# Interface mutations in a minibinder designed against NAD-dependent protein deacetylase 2

Target, NAD-dependent protein deacetylase 2: MTGKPLVAILSGAGVSTDSGIPDYRGPNGLWRRDPEAEKLVTYEYYMGDPEIRRRSWLMRRDSAALHAEPNAAHRAVADLERRGVPVRVLTQNVDGLHQLAGVSARKVLELHGTARDCVCTGCGARGPMADVLARIEAGEDDPPCLDCGGVLKTATVMFGERLDPVVLGEAAAISKACQVFVAVGTSLQVEPAAGLARVAVEHGARLVVVNAEPTPYDELADEVIREPIGSALPALLRGLG

Starting minibinder, 67 residues: MSRPLLAHKLAELALMLLEKKGESDDEVKKFFKENGVEIEIFPGDQFRFEPESKEAAERLVEKGKKL

Here is the predicted structure of the unmutated complex.
């Protein structure tokens, strides 16, 4: 034990907008605004229709997230870990930018999975997204699993799928154990992920909310910060430790 | 009951209806709406609730205990 508090960071889409990645998954996200785009990430439609899969792969190929770089917020979290503060990241994001900024992969819990990997729905084979995208670029419309012929999808949670209960259980355990819980770039309107903040408060953690808009958890927070995340989060985290 | 705690309990109810009772998303949305609570369902069976009132949400939580 370094004598420093365990810091849990719940991050949402707001931490990555400065990297050029729009909010897709949240209450006001792009998928909720476009029913045709929503179909491309709805499990039942995706599994049932090769044309939906073709369009979904093209969307992934064209995604800004493929080339996005970490921003000051991601680097601030990596700096916190580098200073020796015990940190765990619970992220709703699938972009991998915490890891790319230098946060140890074992410290990042990806609540909604990752866009960096693909998984076979038939046999469970898992591999890099880049390998499947190369097949798309070579002209395949709906690349099958090379091991079993089954349907491939990104290793992300779609509409109609469940969050992994093992991942949620680990996130809850981190929430119960931390001394400081920072919710950053998330509206905290969507359960059960928002409830991780409630669990932390119930177990004695100091809650800090960093978000441009009010959240339902502001009344539970010890501190609420509305300034832009790219300046607010580095300043906040420099004060910890 | 606080808004966060009400949201937590409503989420438990929604998940119970989906998983244990085998109801569809549309059936759950209809049930919630009939009880004065709008529900949105997000990837991973995550939920956002907009009750018409705090009292409506509290009544639905109590009703759910009887299911």
């Amino acid at each position: 034990m370094t004598g420093k508090p365990l810091v849990a960071i719940l991050s949402g889409a707001g931490v990555s907008t400065d990297s050029g990645i729009p909010d897709y998954r949240g209450p006001n996200g792009l998928w909720r605004r476009d029913p045709e785009a929503e179909k491309l990430v709805t499990y039942e439609y995706y599994m049932g229709d090769p044309e939906i899969r073709r369009r979904s792969w093209l969307m992934r190929r064209d995604s800004a997230a493929l080339h996005a770089e970490p921003n000051a917020a991601h680097r601030a979290v990596a700096d916190l870990e580098r200073r020796g503060v015990p940190v765990r990241v619970l992220t709703q994001n699938v972009d991998g930018l915490h890891q790319l900024a230098g946060v140890s992969a074992r410290k990042v819990l990806e609540l909604h999975g990752t866009a960096r990997d693909c998984v076979c729905t038939g046999c469970g084979a898992r591999g890099p997204m880049a390998d499947v995208l190369a097949r798309i670029e070579a002209g395949e419309d709906d690349p099958p699993c090379l091991d079993c012929g089954g349907v491939l999808k990104t290793a992300t949670v779609m509409f109609g799928e469940r969050l992994d209960p093992v991942v949620l259980g680990e996130a809850a355990a981190i929430s119960k154990a931390c001394q400081v819980f920072v919710a950053v770039g998330t509206s905290l309107q969507v359960e059960p992920a928002a409830g991780l903040a409630r669990v932390a408060v119930e177990h004695g953690a100091r809650l800090v909310v960093v978000n441009a808009e009010p959240t339902p958890y502001d009344e539970l927070a010890d501190e609420v910060i509305r300034e832009p995340i790219g300046s607010a989060l580095p300043a906040l985290l420099r004060g910890l430790g | 009951m606080s808004r966060p705690l009400l949201a937590h309990k409503l989420a438990e109810l929604a998940l119970m209806l989906l998983e244990k009772k085998g109801e569809s998303d549309d059936e759950v949305k209809k049930f919630f709406k009939e009880n004065g609570v709008e529900i949105e369902i997000f990837p991973g069976d995550q939920f956002r609730f907009e009750p018409e009132s705090k009292e409506a949400a509290e009544r639905l939580v109590e009703k759910g205990k009887k299911l």

The site consists mostly of target loops, around Pro27 and His112, from Val157 to Leu163 and from Gln189 to Glu191, together with a patch formed by Arg198, Pro216, Tyr217 and Leu220. The binder meets it with its first helix and two strands joined by a short loop. All structures and binding outcomes here are computed, and none has been tested experimentally. Each design derives from the best one so far, called the parent, and is compared with it.

## 1. Positions 42 and 45

Relative to the parent, serine in place of Phe42 and glycine in place of Asp45 give a far poorer predicted binder. In the parent, Phe42 rests against target Pro27, Arg32 and Val190, while Asp45 contacts target Arg162 and forms a backbone hydrogen bond with target Glu161. The variant cannot be placed reliably on the target. Lost nonpolar packing or a more flexible strand could be responsible, and neither mutation is kept.

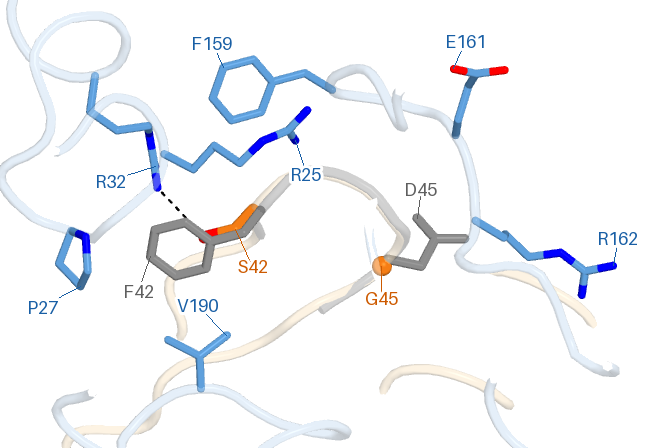
Serine in place of Phe42 and glycine in place of Asp45, with old side chains gray, new ones orange, and target residues including Pro27, Arg32 and Arg162 blue. These views use one predicted model apiece and draw its polar contacts as dashes; the discussion ignores those that don't recur across predictions.

## 2. Position 40

With glutamine in place of Glu40, predicted recognition of the target is essentially intact. Glu40, on the first strand, only grazes target Arg32, and glutamine is similarly peripheral to target Pro27 and Arg32. The negative charge appears to contribute little in this parent, which is retained.

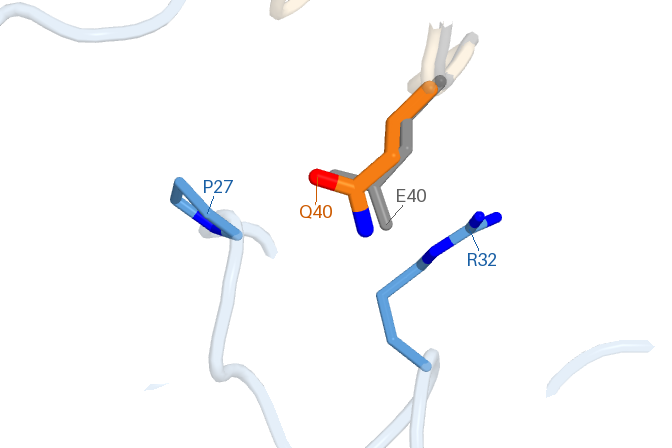
Glutamine in place of Glu40, beside target Pro27 and Arg32.

## 3. Position 3

Histidine in place of Arg3 is a neutral change for modeled binding. Arg3, near the start of the first helix, lies against target Pro216, whereas histidine makes no persistent contact. That interaction seems dispensable, and the parent is unchanged.

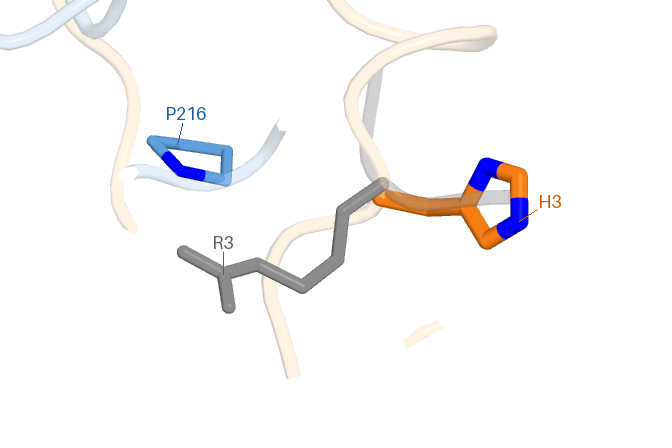
Histidine in place of Arg3, with target Pro216.

## 4. Position 44

Compared with the parent, glutamate in place of Gly44 is predicted to make a much poorer binder. Gly44 sits between the strands, hydrogen bonding through its backbone to the backbones of target Met158, Glu161 and Leu163. The variant has no well-defined bound arrangement and is discarded. This close approach probably leaves no room for a side chain, or requires backbone angles that favor glycine.

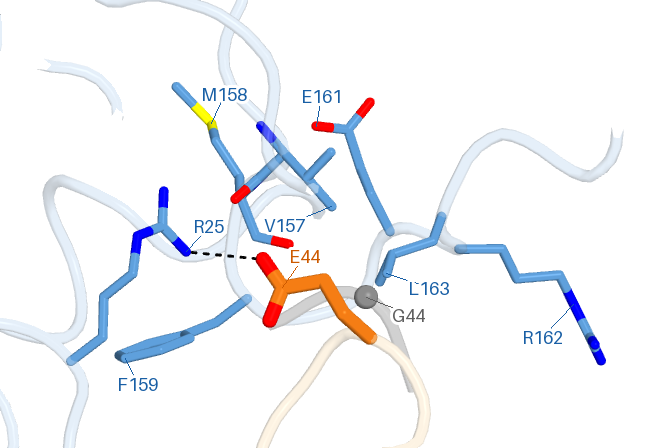
Glutamate in place of Gly44, with target Met158, Glu161 and Leu163.

## 5. Positions 4 and 42

With methionine in place of Pro4 and leucine in place of Phe42, computed recognition is better. Met4 keeps proline's contacts with target Tyr217 and Leu220 and also reaches target Arg198. Leu42 covers target Pro27, Arg32 and Val190, as phenylalanine does. Elsewhere, binder Gln46 loses contact with target Glu191, and binder Lys29 approaches the like-charged target Arg32.

The longer methionine plausibly fills its patch better, but neither mutation is tested alone. Both are carried forward.

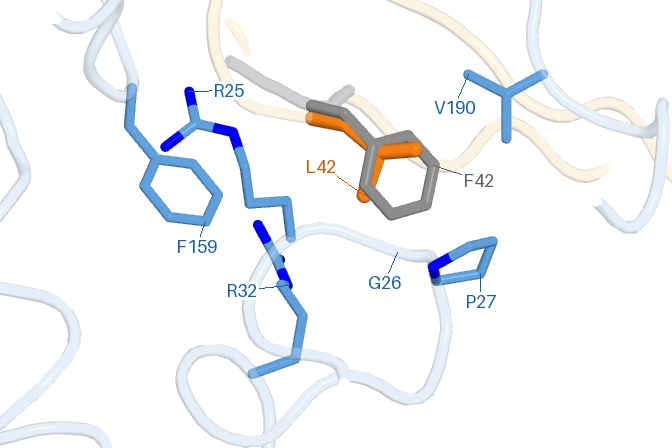
Leucine in place of Phe42, among target Pro27, Arg32 and Val190.

## 6. Position 44

Tyrosine in place of Gly44 is a large loss for predicted binding. Glycine's backbone hydrogen bonds to target Met158, Glu161 and Leu163 give way to an uncertain placement of the binder. Since an aromatic and an acidic residue both fare badly, the likely problem is the loss of glycine itself. Gly44 stays.

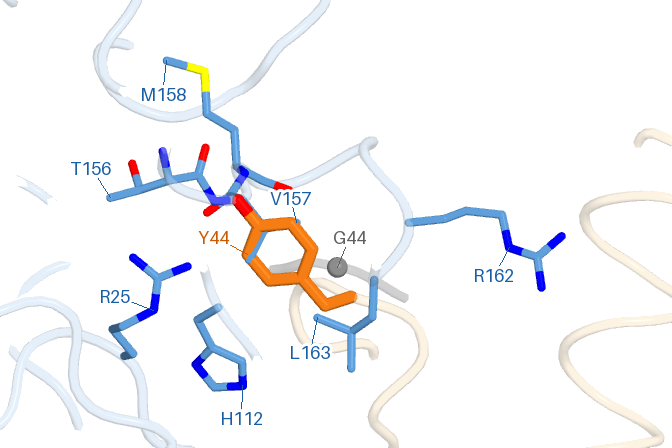
Tyrosine in place of Gly44, superimposed on the parent's pose, with target His112, Met158 and Leu163.

## 7. Position 45

Relative to the parent, tyrosine in place of Asp45 yields a far better predicted binder. This second-strand position keeps its backbone hydrogen bond to target Glu161 and now also packs against target Gly160, Glu161 and Arg162. The broad ring probably covers the loop more effectively, and removing a negative charge near target Glu161 may also help. This design becomes the parent.

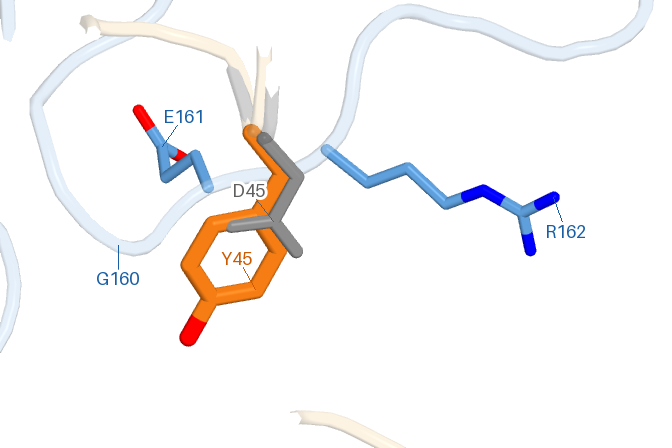
Tyrosine in place of Asp45, alongside target Gly160, Glu161 and Arg162.

## 8. Positions 8 and 46

With isoleucine in place of His8 and serine in place of Gln46, modeled recognition is poorer. In the parent, His8 leans on target Arg198, while Gln46 hydrogen bonds to target His112 and contacts target Leu163, Val190 and Pro192. Both replacements only skim the target. Binder Met4 also loses target Arg198, and binder Tyr45 loses its packing against target Glu161. This design alone cannot show which mutation is costly, and the pair is set aside.

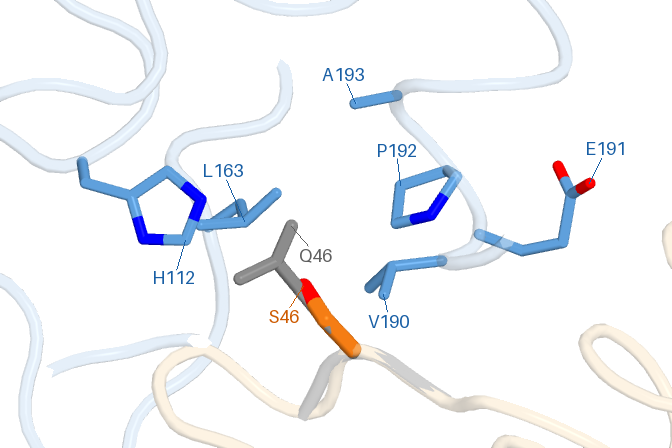
Serine in place of Gln46, with target His112, Leu163, Val190 and Pro192.

## 9. Positions 19 and 42

Glycine in place of Glu19 together with serine in place of Leu42 is a severe loss for computed binding. The mutations remove the side chains that form a salt bridge to target Arg162 and pack against target Pro27, Arg32 and Val190, and no reliable complex emerges. Ser42 also occurs in design 1, which casts suspicion on it, but glycine could equally weaken the first helix. The parent stands.

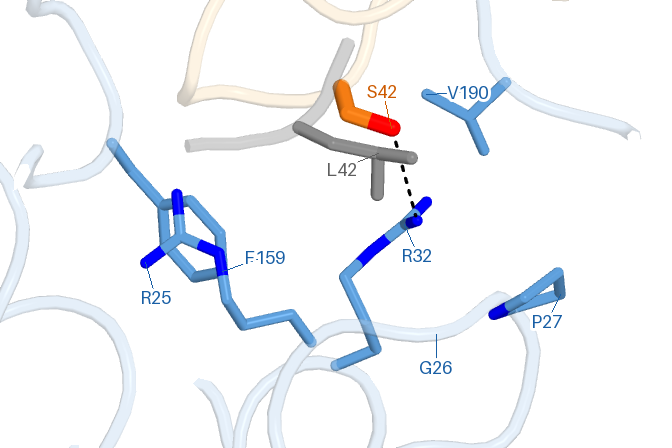
Serine in place of Leu42, with target Pro27, Arg32 and Val190.

## 10. Position 4

Against the parent, serine in place of Met4 is expected to make a far poorer binder. Methionine spans target Arg198, Tyr217 and Leu220. Serine hydrogen bonds to the first two but packs only against Arg198. Further along the helix, binder His8 and Ala11 lose their contacts with target Arg198 and Glu191, respectively. The new polar bonds apparently cannot replace nonpolar coverage, so Met4 is retained.

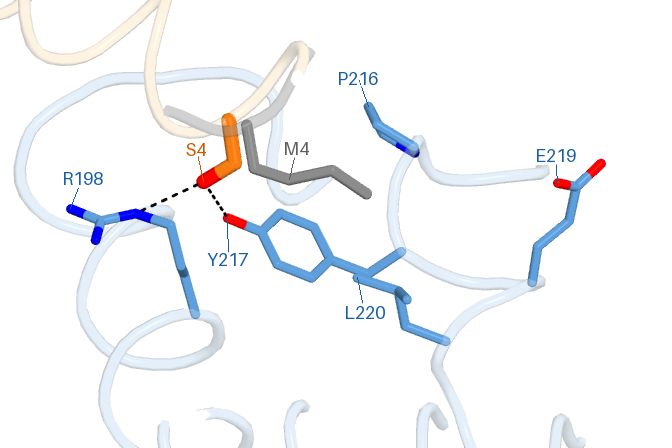
Serine in place of Met4, near target Arg198, Tyr217 and Leu220.

## 11. Position 47

With isoleucine in place of Phe47, predicted recognition is much poorer. Both residues form the same backbone hydrogen bond from the second strand to target Glu191, so the contacts do not explain the result. The ring may support the binder's own fold. Phe47 is kept.

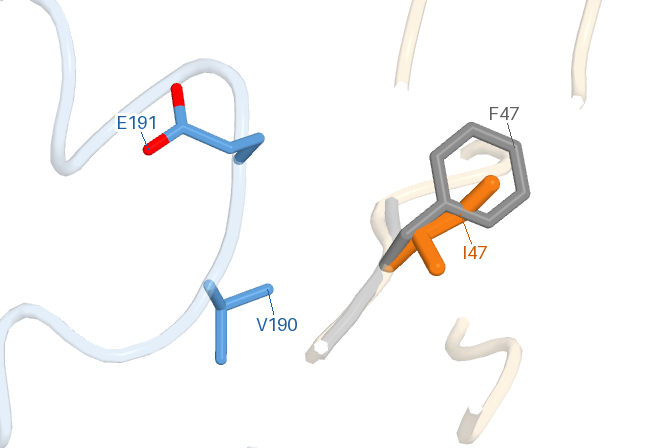
Isoleucine in place of Phe47, with target Val190 and Glu191.

## 12. Position 46

Serine in place of Gln46, now alone, is a gain for predicted binding. Serine gives up the hydrogen bond to target His112 and only brushes that residue and target Leu163, Val190, Glu191 and Pro192. These lighter contacts do not account for the gain, although glutamine may be crowded or costly to bury here.

Because design 8 shares this parent, its loss points to Ile8, at least in combination with serine. Ser46 is carried forward.

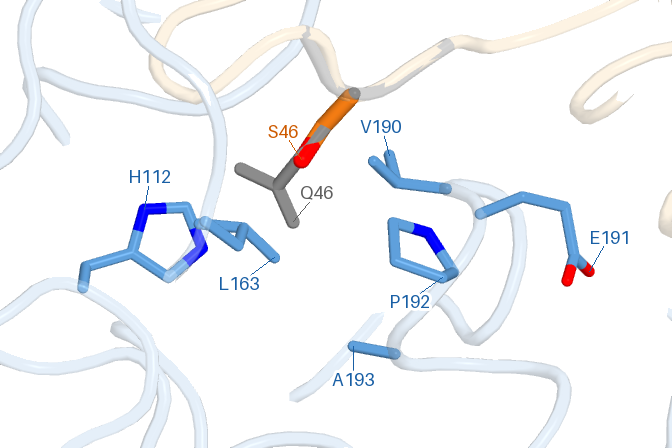
Serine in place of Gln46, near target His112, Leu163 and Val190 to Ala193.

## 13. Position 42

Relative to the parent, tryptophan in place of Leu42 makes a poorer binder in the model. Tryptophan keeps target Arg32 but exchanges target Pro27 and Val190 for Arg25, Gly26 and Phe159. Binder Pro43 gains target Val157, while binder Glu40 loses target Pro27. The indole seems too large for the space that leucine and phenylalanine occupy, and Leu42 remains.

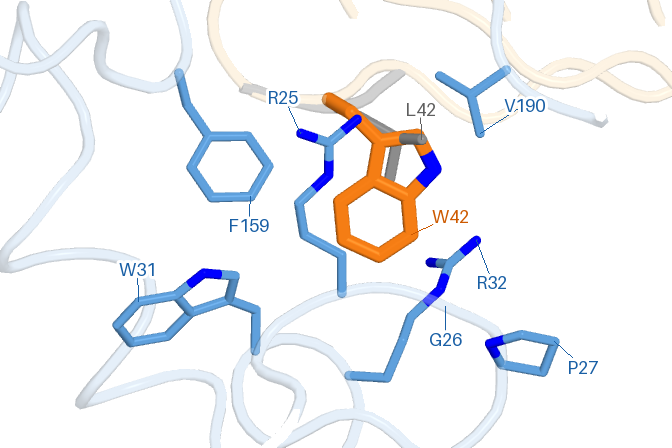
Tryptophan in place of Leu42, among target Arg25, Pro27, Arg32, Phe159 and Val190.

## 14. Position 8

With arginine in place of His8, computed recognition is poorer. Arginine lies against target Arg198, as histidine does, but brings a positive charge close to it, and binder Leu5 loses its contact with that residue. Repulsion may contribute, as may the fit of the bulky guanidinium group, but the contacts do not settle the cause. The mutation is dropped.

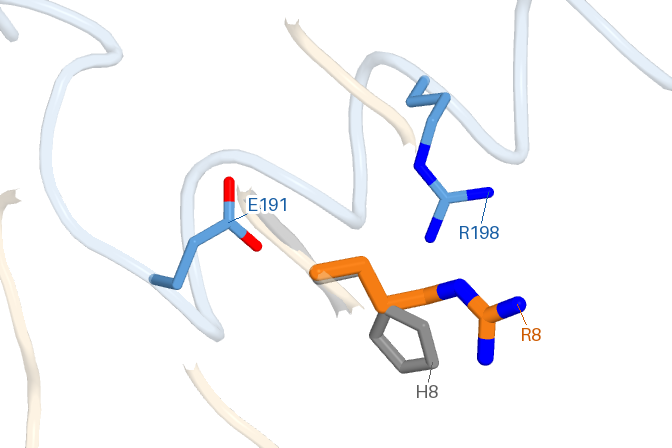
Arginine in place of His8, with target Glu191 and Arg198.

## 15. Position 40

Proline in place of Glu40 is a major loss for modeled binding. In this parent, Glu40 contacts target Pro27 and forms a salt bridge with target Arg32, whereas the variant has no dependable binding geometry. Glutamine is tolerated in design 2, albeit in an earlier parent, so lost charge is an incomplete explanation. Proline, with its constrained backbone and no amide hydrogen, probably distorts the strand. Glu40 stays.

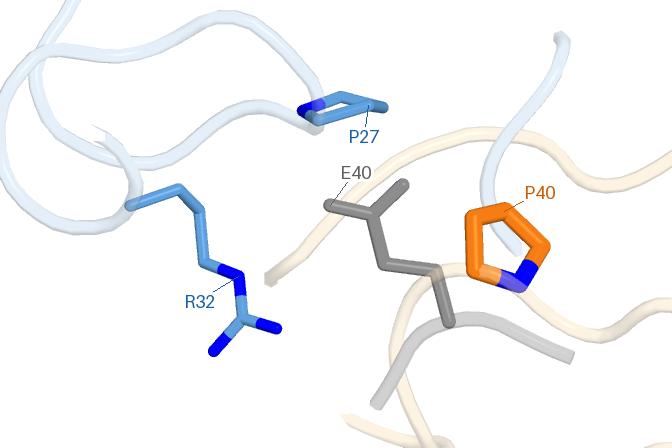
Proline in place of Glu40, superimposed on the parent's pose, with target Pro27 and Arg32.

## 16. Positions 15 and 48

Compared with the parent, isoleucine in place of Leu15 and leucine in place of Arg48 give a poorer predicted binder. On the first helix, Ile15 packs against target Arg162, which Leu15 scarcely reaches. On the second strand, Leu48 preserves arginine's contacts with target Pro27 and Gln189. The contacts offer no clear explanation, and neither mutation can be singled out. Neither is kept.

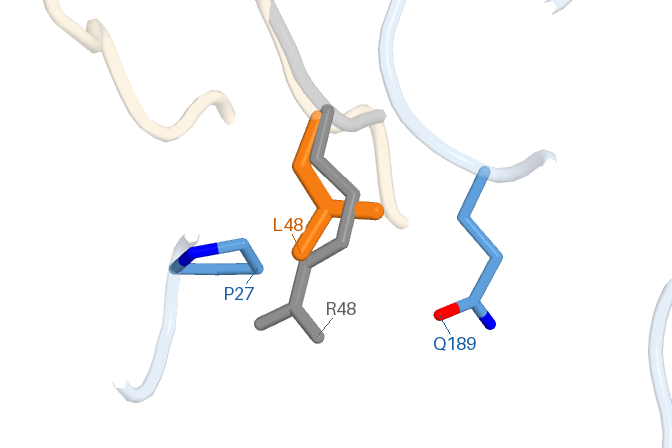
Leucine in place of Arg48, beside target Pro27 and Gln189.

## 17. Position 8

With lysine in place of His8, predicted recognition is about the same. Like arginine, lysine keeps the contact with target Arg198 while placing a positive charge beside it, and binder Leu5 again loses that contact. Binder Leu42 gains target Gly26. Charge alone therefore cannot explain design 14, and the slimmer lysine may simply be easier to accommodate. The parent keeps His8.

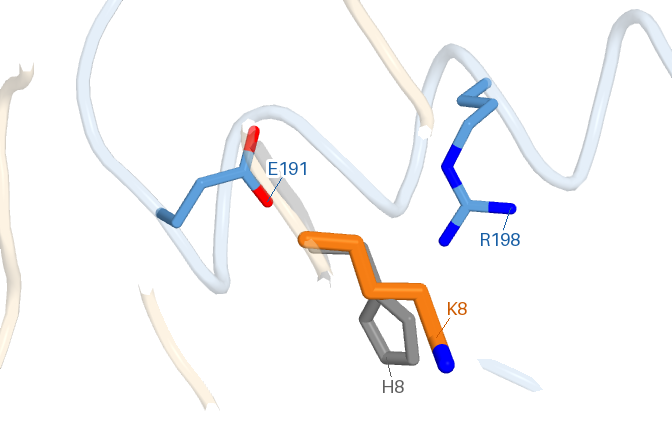
Lysine in place of His8, with target Glu191 and Arg198.

## 18. Positions 5 and 8

Proline in place of Leu5 together with asparagine in place of His8 is a large loss for computed binding. Both parent residues touch target Arg198. Asn8 still does, but Pro5 has no lasting target contact, and binder Tyr45 loses its packing against target Glu161. Proline may disturb the first helix, although asparagine, itself a poor helix former, could share responsibility. Both are discarded.

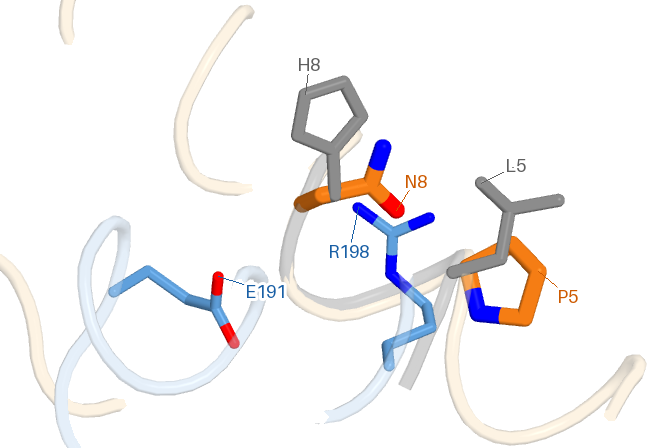
Proline in place of Leu5 and asparagine in place of His8, with target Glu191 and Arg198.

## Final design and target preferences

The best overall is design 12, which carries Met4, Leu42, Tyr45 and Ser46 and is predicted to bind far better than the starting design, with a confidently modeled interface.

Final sequence: MSRMLLAHKLAELALMLLEKKGESDDEVKKFFKENGVEIEILPGYSFRFEPESKEAAERLVEKGKKL

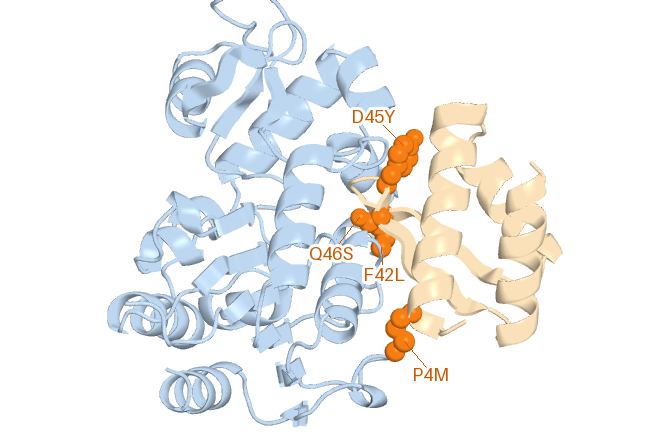
The final complex, with the target pale blue, the binder pale orange and side chains that differ from the start as orange spheres.

The predictions favor a binder whose strands and connecting loop hydrogen bond to the target backbone through Gly44, Tyr45 and Phe47. They favor glycine at 44, an aromatic ring at 45 over target Gly160 to Arg162, small serine over glutamine at 46, and phenylalanine over isoleucine at 47. Position 42 suits leucine or phenylalanine against target Pro27, Arg32 and Val190.

On the first helix, a long nonpolar side chain is favored at 4, spanning target Arg198, Tyr217 and Leu220, with histidine or lysine at 8. Binder Glu19 and Glu40 form salt bridges with target Arg162 and Arg32, though the value of neither bridge is isolated.

The predictions disfavor a side chain at 44, serine at 4, tryptophan at 42, proline at 40, and arginine or probably isoleucine at 8. Serine at 42 and proline at 5 are also suspect, on the evidence of paired mutations only.